Variants of a minibinder against anti-RNA polymerase sigma 70 factor

The target was anti-RNA polymerase sigma 70 factor, with the sequence: MLRNIEKVKAEWGGTLNVIDGWLANRQQLVVLYCKLVGTSTEQQKKQELPSQKEITNFCQTLLDYTSTGHFGIYEQIILQCKLDGEQNLKIAQELYSRITTTTDTALNFNDKYAENATEIALLDFDDDLSELGQKMEERFEREDQLLEVLMLHNTLV

The starting binder had the sequence: SFLEVAEEIVDIFDDMFGGNPELRESIIREIFEYLEEDPQGFLDLLEDVQERYPGLPRPYAIVSAMLRYMVRKEAAAQ

The predicted pose of the binder on its target:
Amino acid sequence: MLRNIEKVKAEWGGTLNVIDGWLANRQQLVVLYCKLVGTSTEQQKKQELPSQKEITNFCQTLLDYTSTGHFGIYEQIILQCKLDGEQNLKIAQELYSRITTTTDTALNFNDKYAENATEIALLDFDDDLSELGQKMEERFEREDQLLEVLMLHNTLV
Amino acid sequence: SFLEVAEEIVDIFDDMFGGNPELRESIIREIFEYLEEDPQGFLDLLEDVQERYPGLPRPYAIVSAMLRYMVRKEAAAQ
Repeated sequence: MLRNIEKVKAEWGGTLNVIDGWLANRQQLVVLYCKLVGTSTEQQKKQELPSQKEITNFCQTLLDYTSTGHFGIYEQIILQCKLDGEQNLKIAQELYSRITTTTDTALNFNDKYAENATEIALLDFDDDLSELGQKMEERFEREDQLLEVLMLHNTLV
Repeated sequence: SFLEVAEEIVDIFDDMFGGNPELRESIIREIFEYLEEDPQGFLDLLEDVQERYPGLPRPYAIVSAMLRYMVRKEAAAQ
């Protein structure tokens, strides 16, 4: 009995720490996105683009955030819901599926802009960045809902 | 080969979860169990990414292939 409680605390505490770090990464991603939008708008007035270094840094952060979510966070939440019952599992799987639909947009943005953005970018970049921002908002909302499923269960247990 | 890529995957994710060794080991194990459902399919995706985007550094190509593998598996499951 006591051994099981301490094992559960260790596993759960580690997951919460990873989630906290991941949400801190989300905040950094949002800051970088806003800087990129602000730099793009300002430099369009001056007919300049964000630097390739700024765009690459954003793309790296985006790829890190999305991969950590898919391979570190969502899978652990799904596993916990599977152990706890089929109703929560179904809700979590539906949220996971919706989150996954936004991943293609992030991948395509990274592939297009991570290396050579400055030569392509003025005509497409603002539109692509705007579309990415819309998909990120949809993603964050569903991620928050997925976290609510986890937190509600943990509170009731 | 898949074993070589597996070592590269460990390196990519090692620092991401380094604050809890038990959680890191669990996450890495689940990644490999997932990819081992169709390891040749994953390797084919990695090759396709590298052919399509030859200037993309290999760690980004691996993560991109992992994400594309995951997206296709989830779409097939619907």

All structures and changes in binding described here were predicted by computation, and none was checked by measurement.

In trial 1, under Ile31Phe/Met66Phe, predicted affinity for the target went down. Binder Ile31 in helix 2 and Met66 in helix 4 had both rested against target Phe71. Two more rigid rings may have crowded that one aromatic side chain, although the variant could not be placed reliably on the target. The starting design stayed the parent, meaning the best design so far and the basis for the next swaps.

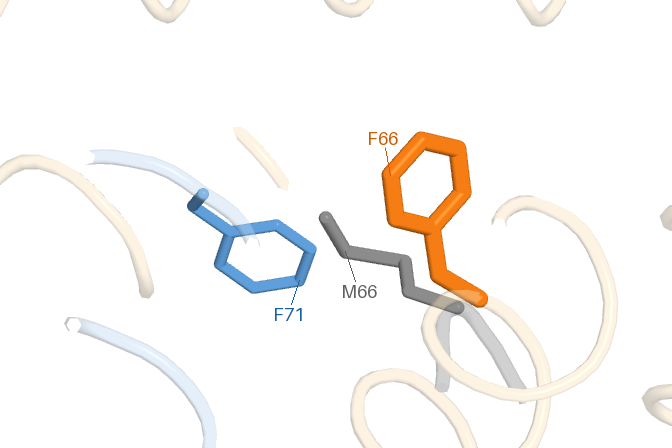
Met66Phe beside target Phe71, with the old side chain in gray, the new one in orange and the target in blue. Only one of the repeated predictions is pictured each time, with dashes for its possible hydrogen bonds; the text goes by what most predictions agree on, which may be fewer bonds.

Trial 2, Ile27Leu/Glu74Ile, was predicted to be a wash and was not kept. In binder helix 2, Leu27 retained isoleucine's contacts with target Gly72 and Gln76 and also reached Phe71. In helix 4, Ile74 stayed against target Thr100 and added Tyr96. Elsewhere, binder Tyr34 gained a hydrogen bond to target Glu75, while the backbone of binder Leu56 lost one to target Glu115. The gains and losses may have cancelled.

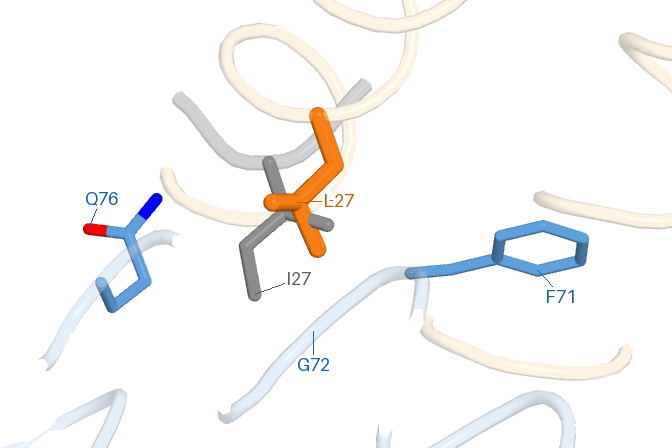
Ile27Leu with target Phe71, Gly72 and Gln76.

In trial 3, adding Tyr34Ala/Val71Arg was expected to make binding far weaker, and the parent stood. Binder Tyr34 in helix 2 had no lasting contact with the target, whereas Val71 in helix 4 sat against target Thr103. No dependable complex emerged. A long, charged arginine may fit poorly where a small valine had been, but losing the tyrosine ring could also have affected the binder's own fold.

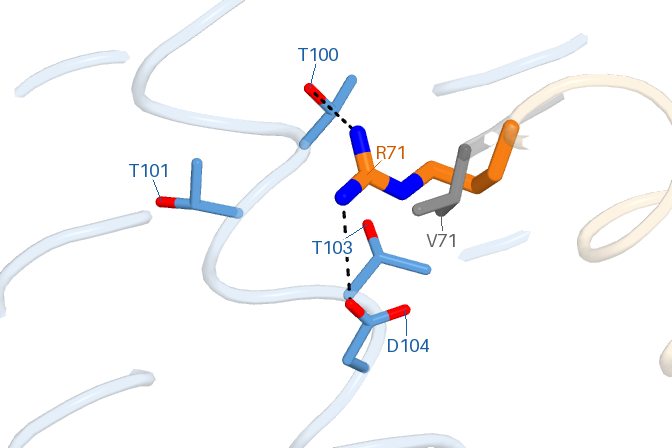
Val71Arg with target Thr100, Thr101, Thr103 and Asp104.

Carrying Val71Phe/Glu74Phe in trial 4, the binder was predicted to be much weaker than the parent and was set aside. The original residues, about a turn apart on helix 4, had met target Thr103 and Thr100 respectively. Two bulky rings could have held the helices apart, but the variant's position was too uncertain to show this.

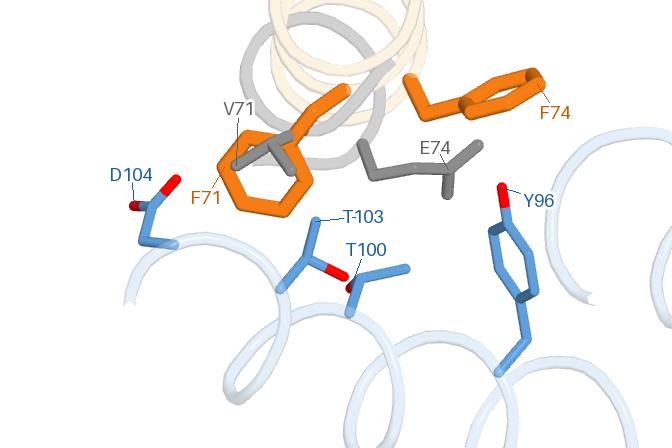
Val71Phe and Glu74Phe with target Tyr96, Thr100, Thr103 and Asp104.

The Ser26Asp/Glu74Gln variant of trial 5 was computed to engage the target less strongly than the parent did, and was dropped. Binder Ser26 in helix 2 had only grazed target Gln76, and binder Glu74 had leaned on target Thr100. The swaps added a negative charge at one site and removed one at the other. With no trustworthy model of the complex, the contacts did not explain the loss.

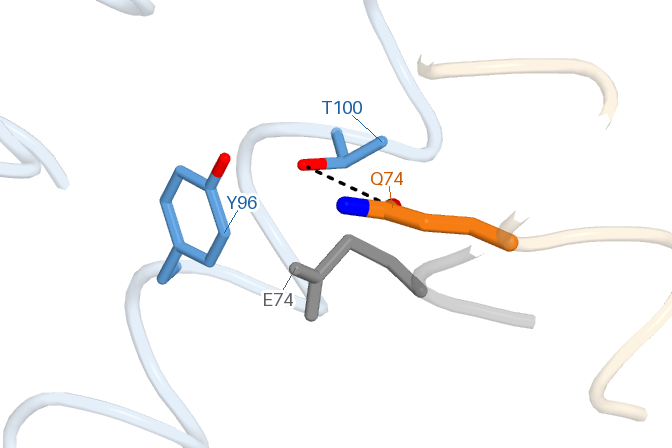
Glu74Gln with target Tyr96 and Thr100.

Under Ile27Pro/Gly55Asp in trial 6, predicted affinity held about steady, leaving the parent in place. Binder Pro27 gave up isoleucine's packing against target Gly72 and Gln76 and merely brushed Phe71 and Gln76. In a binder loop, Asp55 made a backbone hydrogen bond to target Glu115, which glycine had hardly touched, but also brought two negative charges together. Proline usually strains a helix, and the contacts gave no clear reason why it was tolerated.

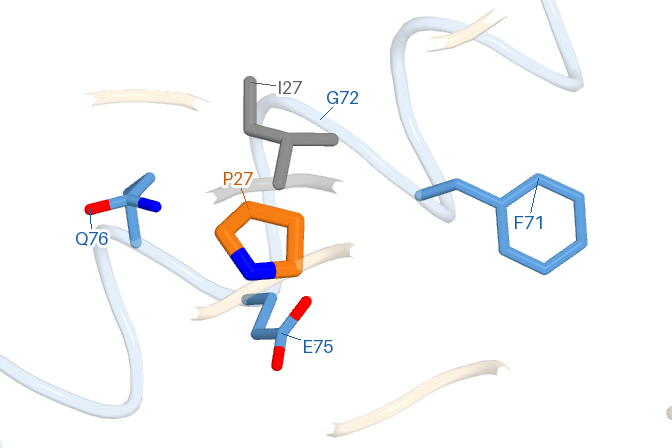
Ile27Pro with target Phe71, Gly72, Glu75 and Gln76.

Trial 7, Met66Leu/Val71Glu, was a predicted impairment and was not carried forward. Binder Met66 had lain against target Phe71, and binder Val71 against target Thr103. The variant found no convincing placement. Burying glutamate's charge in place of valine could be costly, and branched leucine might follow an aromatic face less well than flexible methionine, but the trial did not separate these possibilities.

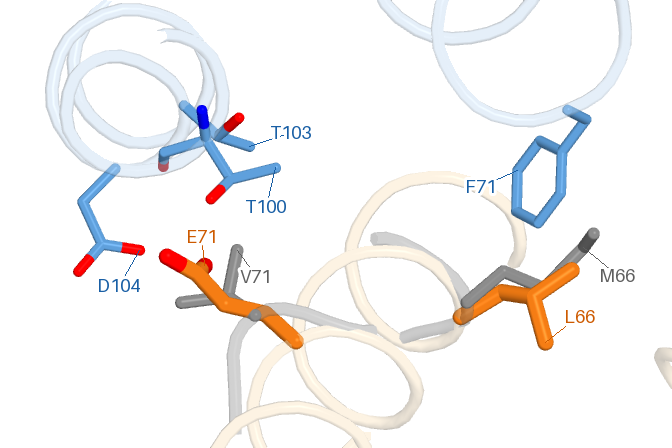
Val71Glu and Met66Leu with target Phe71, Thr100, Thr103 and Asp104.

In trial 8, adding Phe17Ala/Val63Ile was predicted to make binding far tighter, and this variant became the parent. In binder helix 1, Phe17 had covered target Val18, Thr68 and Gly72, whereas Ala17 only skimmed Gly14 and Val18. In helix 4, Ile63 kept valine's contact with target Leu63 but not with Ser67. New hydrogen bonds joined binder Ser26 to target Gln76 and binder Tyr60 to target Asp64. Since the swapped residues themselves lost contacts, the binder may have settled better as a whole, and neither swap could be credited alone.

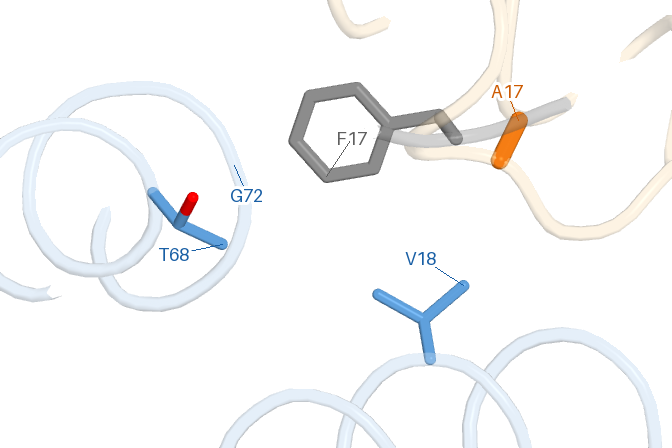
Phe17Ala with target Val18, Thr68 and Gly72.

Carrying Leu56His/Tyr60Arg in trial 9, the binder was expected to be far weaker than its new parent, and both swaps were discarded. Binder Leu56, in a loop, had lightly touched target Glu115. Binder Tyr60 in helix 4 had lain across target Gln60, Leu63 and Asp64, hydrogen bonding to the aspartate. Both replacements were more polar, but no reliable structure showed what they did.

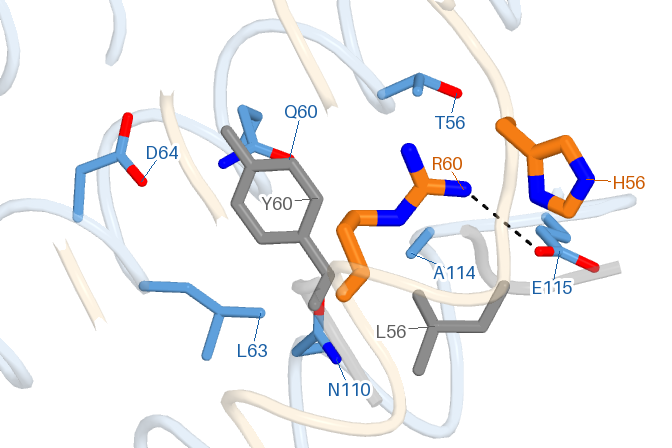
Tyr60Arg and Leu56His with target residues including Gln60, Leu63, Asp64 and Glu115.

The Tyr60Arg variant of trial 10 was modelled as engaging the target about as strongly as the parent did, and was not adopted. Binder Arg60 still lay against target Gln60 and Leu63, and it formed a hydrogen bond to the Gln60 backbone and a salt bridge with Asp64. Binder Gly55 lost a backbone hydrogen bond to target Glu115. Arginine's long stem and charged tip apparently stood in for tyrosine's ring and hydroxyl. This pointed to Leu56His, alone or in combination, as the trouble in trial 9.

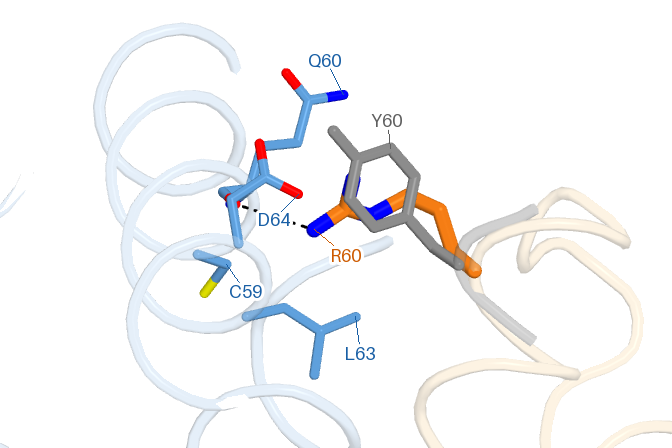
Tyr60Arg with target Cys59, Gln60, Leu63 and Asp64.

Under Tyr53His/Val71His in trial 11, computed affinity fell, and the parent was retained. In the binder loop, Tyr53 had rested on target Asp111; His53 kept that contact, added a hydrogen bond to it and reached target Glu115. Binder His71 left target Thr103 to hydrogen bond with Asp104, and binder Med70's neighbourhood changed too, as that residue came away from target Thr100. The new polar contacts seemingly did not repay the lost packing along helix 4.

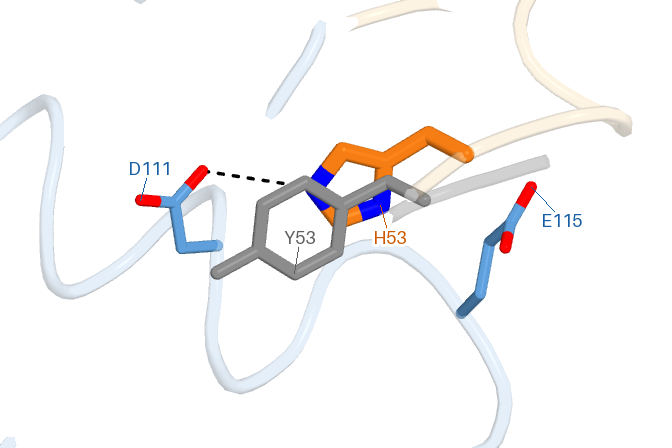
Tyr53His with target Asp111 and Glu115.

Trial 12, Tyr53Asn, was a predicted improvement and gave the next parent. Where the tyrosine had simply leaned on target Asp111, binder Asn53 formed a hydrogen bond to it. Binder Arg68 also gained a hydrogen bond to the backbone of target Leu107. As the only swap, this one earned the credit, probably because a small amide suits a charged carboxylate better than a large ring does.

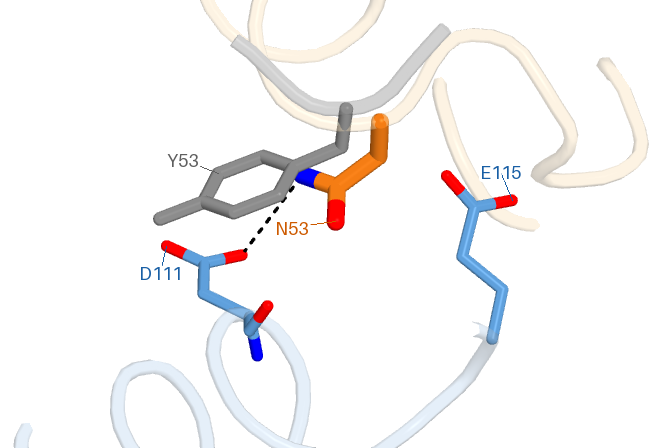
Tyr53Asn with target Asp111 and Glu115.

In trial 13, adding Phe13Leu/Ala17Phe was expected to tighten binding, and both swaps passed into the parent. In binder helix 1, Leu13 kept the contact with target Phe71, while the restored Phe17 spread over target Val18, Thr68, Phe71 and Gly72, where alanine had scarcely reached Val18. Binder Met16, Ile63 and Met70 also closed on target Phe71, although binder Met16 and Leu67 shed some other contacts. Removing Phe17 had been part of an earlier gain, so its value may depend on its neighbours, with the smaller Leu13 perhaps leaving it room.

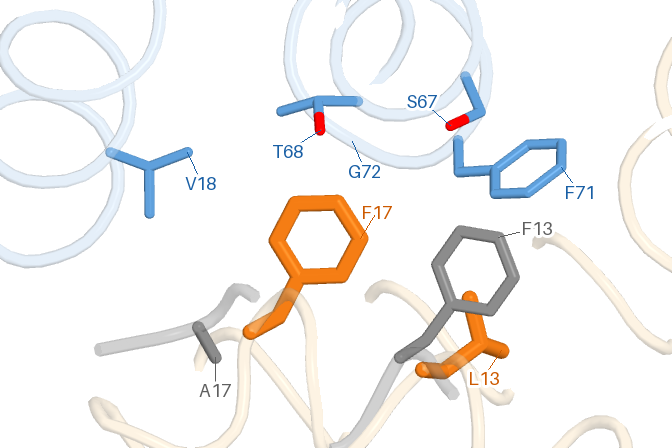
Ala17Phe and Phe13Leu with target Val18, Ser67, Thr68, Phe71 and Gly72.

Carrying Leu13Phe/Val71Glu in trial 14, the binder was predicted to be far weaker than the parent and went no further. Binder Phe13 touched target Phe71 as leucine had, but binder Met16 shifted off that ring and Ser26 lost its hydrogen bond to target Gln76. Binder Glu71 kept valine's contact with target Thr103, lost Thr100 and sat close to the negative Asp104. Charge repulsion and renewed crowding in helix 1 could both have contributed.

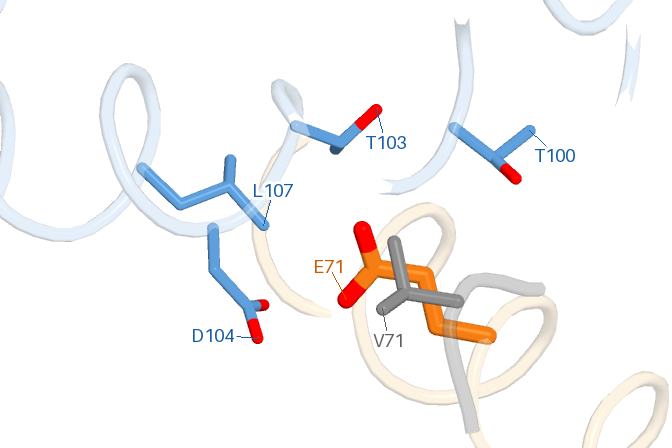
Val71Glu with target Thr100, Thr103, Asp104 and Leu107.

The Ile31Phe/Tyr60Gln variant of trial 15 was computed to engage the target less strongly than the parent did, and was not kept. Binder Phe31 lost isoleucine's hold on target Phe71 and found no stable replacement. Binder Gln60 reached only target Leu63, where tyrosine had also covered target Gln60 and Asp64, and binder Ile63 parted from target Phe71. As in trial 1, a ring at binder position 31 may have been too bulky.

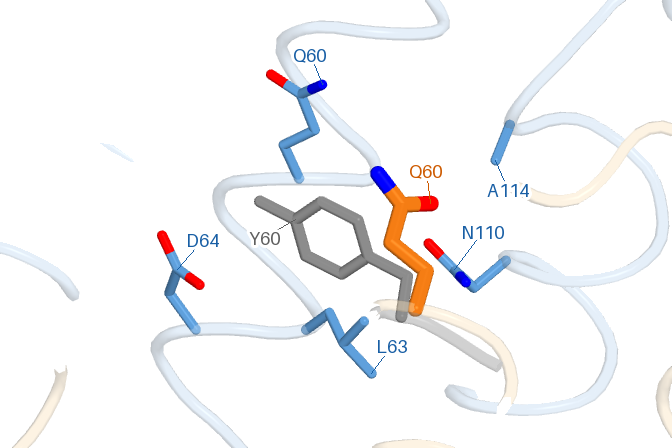
Tyr60Gln with target residues including Gln60, Leu63 and Asp64.

Under Ile31Ser/Tyr60Ala in trial 16, predicted affinity was essentially unchanged, and so the parent remained. Binder Ser31 made no persistent target contact, and Ala60 only just reached target Leu63. Meanwhile binder Ile27 moved onto target Phe71, and binder Met16 gained target Ser67 and Thr68, which may have compensated. Tolerance of these small residues suggested that trial 15 had suffered more from what it introduced than from what it removed.

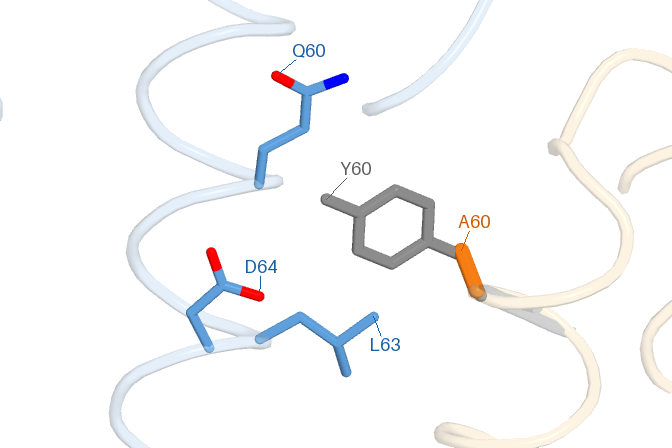
Tyr60Ala with target Gln60, Leu63 and Asp64.

Trial 17, Ile27Asn/Tyr34Trp, was a predicted impairment and was dropped. Binder Asn27 traded packing against target Gly72 for hydrogen bonds to target Gln76 and the Phe71 backbone. Binder Trp34 lay against target Phe71 and Glu75, where tyrosine had only brushed Glu75 and Tyr96. However, binder Leu13 and Met16 both left target Phe71, and binder Phe17 left target Thr68. The new contacts in helix 2 appeared to come at the expense of helix 1.

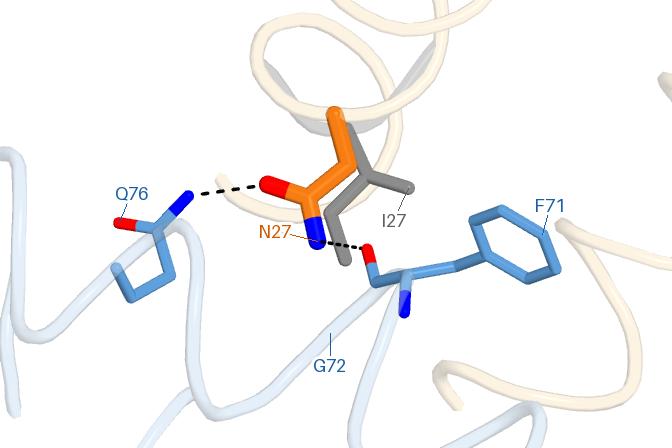
Ile27Asn with target Phe71, Gly72 and Gln76.

The best design overall came from trial 13 and differed from the start by Phe13Leu/Tyr53Asn/Val63Ile. It was predicted to bind far better than the starting binder, with a confidently modelled interface. Its sequence was: SFLEVAEEIVDILDDMFGGNPELRESIIREIFEYLEEDPQGFLDLLEDVQERNPGLPRPYAIISAMLRYMVRKEAAAQ

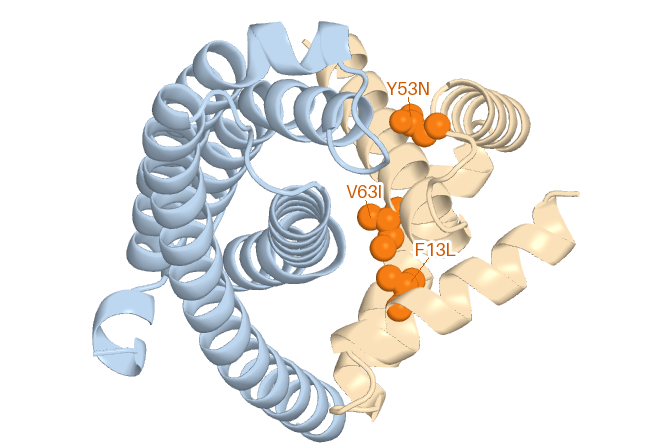
The whole final complex, with the target in pale blue, the binder in pale orange and the side chains that differ from the start as orange spheres.

Taken together, the predictions favored a well-fitted nonpolar cluster around target Phe71, supplied by binder Leu13, Met16, Phe17, Ile31, Ile63, Met66, Leu67 and Met70. Most of these were aliphatic or flexible, and variants adding a larger ring at binder position 13, 31, 34 or 66 fared worse, always alongside a second swap. They also favored keeping a small, nonpolar valine at binder position 71, against target Thr100 and Thr103. Every variant with arginine, phenylalanine, glutamate or histidine there lost ground, although none of those swaps was tried alone.

Around this core, the predictions favored polar partners for polar target residues: binder Asn53 and Arg68 for target Asp111, and binder Ser26 for target Gln76. Asn53 had the clearest support. Binder position 60 accepted tyrosine, arginine or, in one pairing, alanine, while position 56 seemed better left as leucine than changed to histidine. Extra hydrogen bonds were not favored where existing nonpolar packing was lost across neighbouring residues.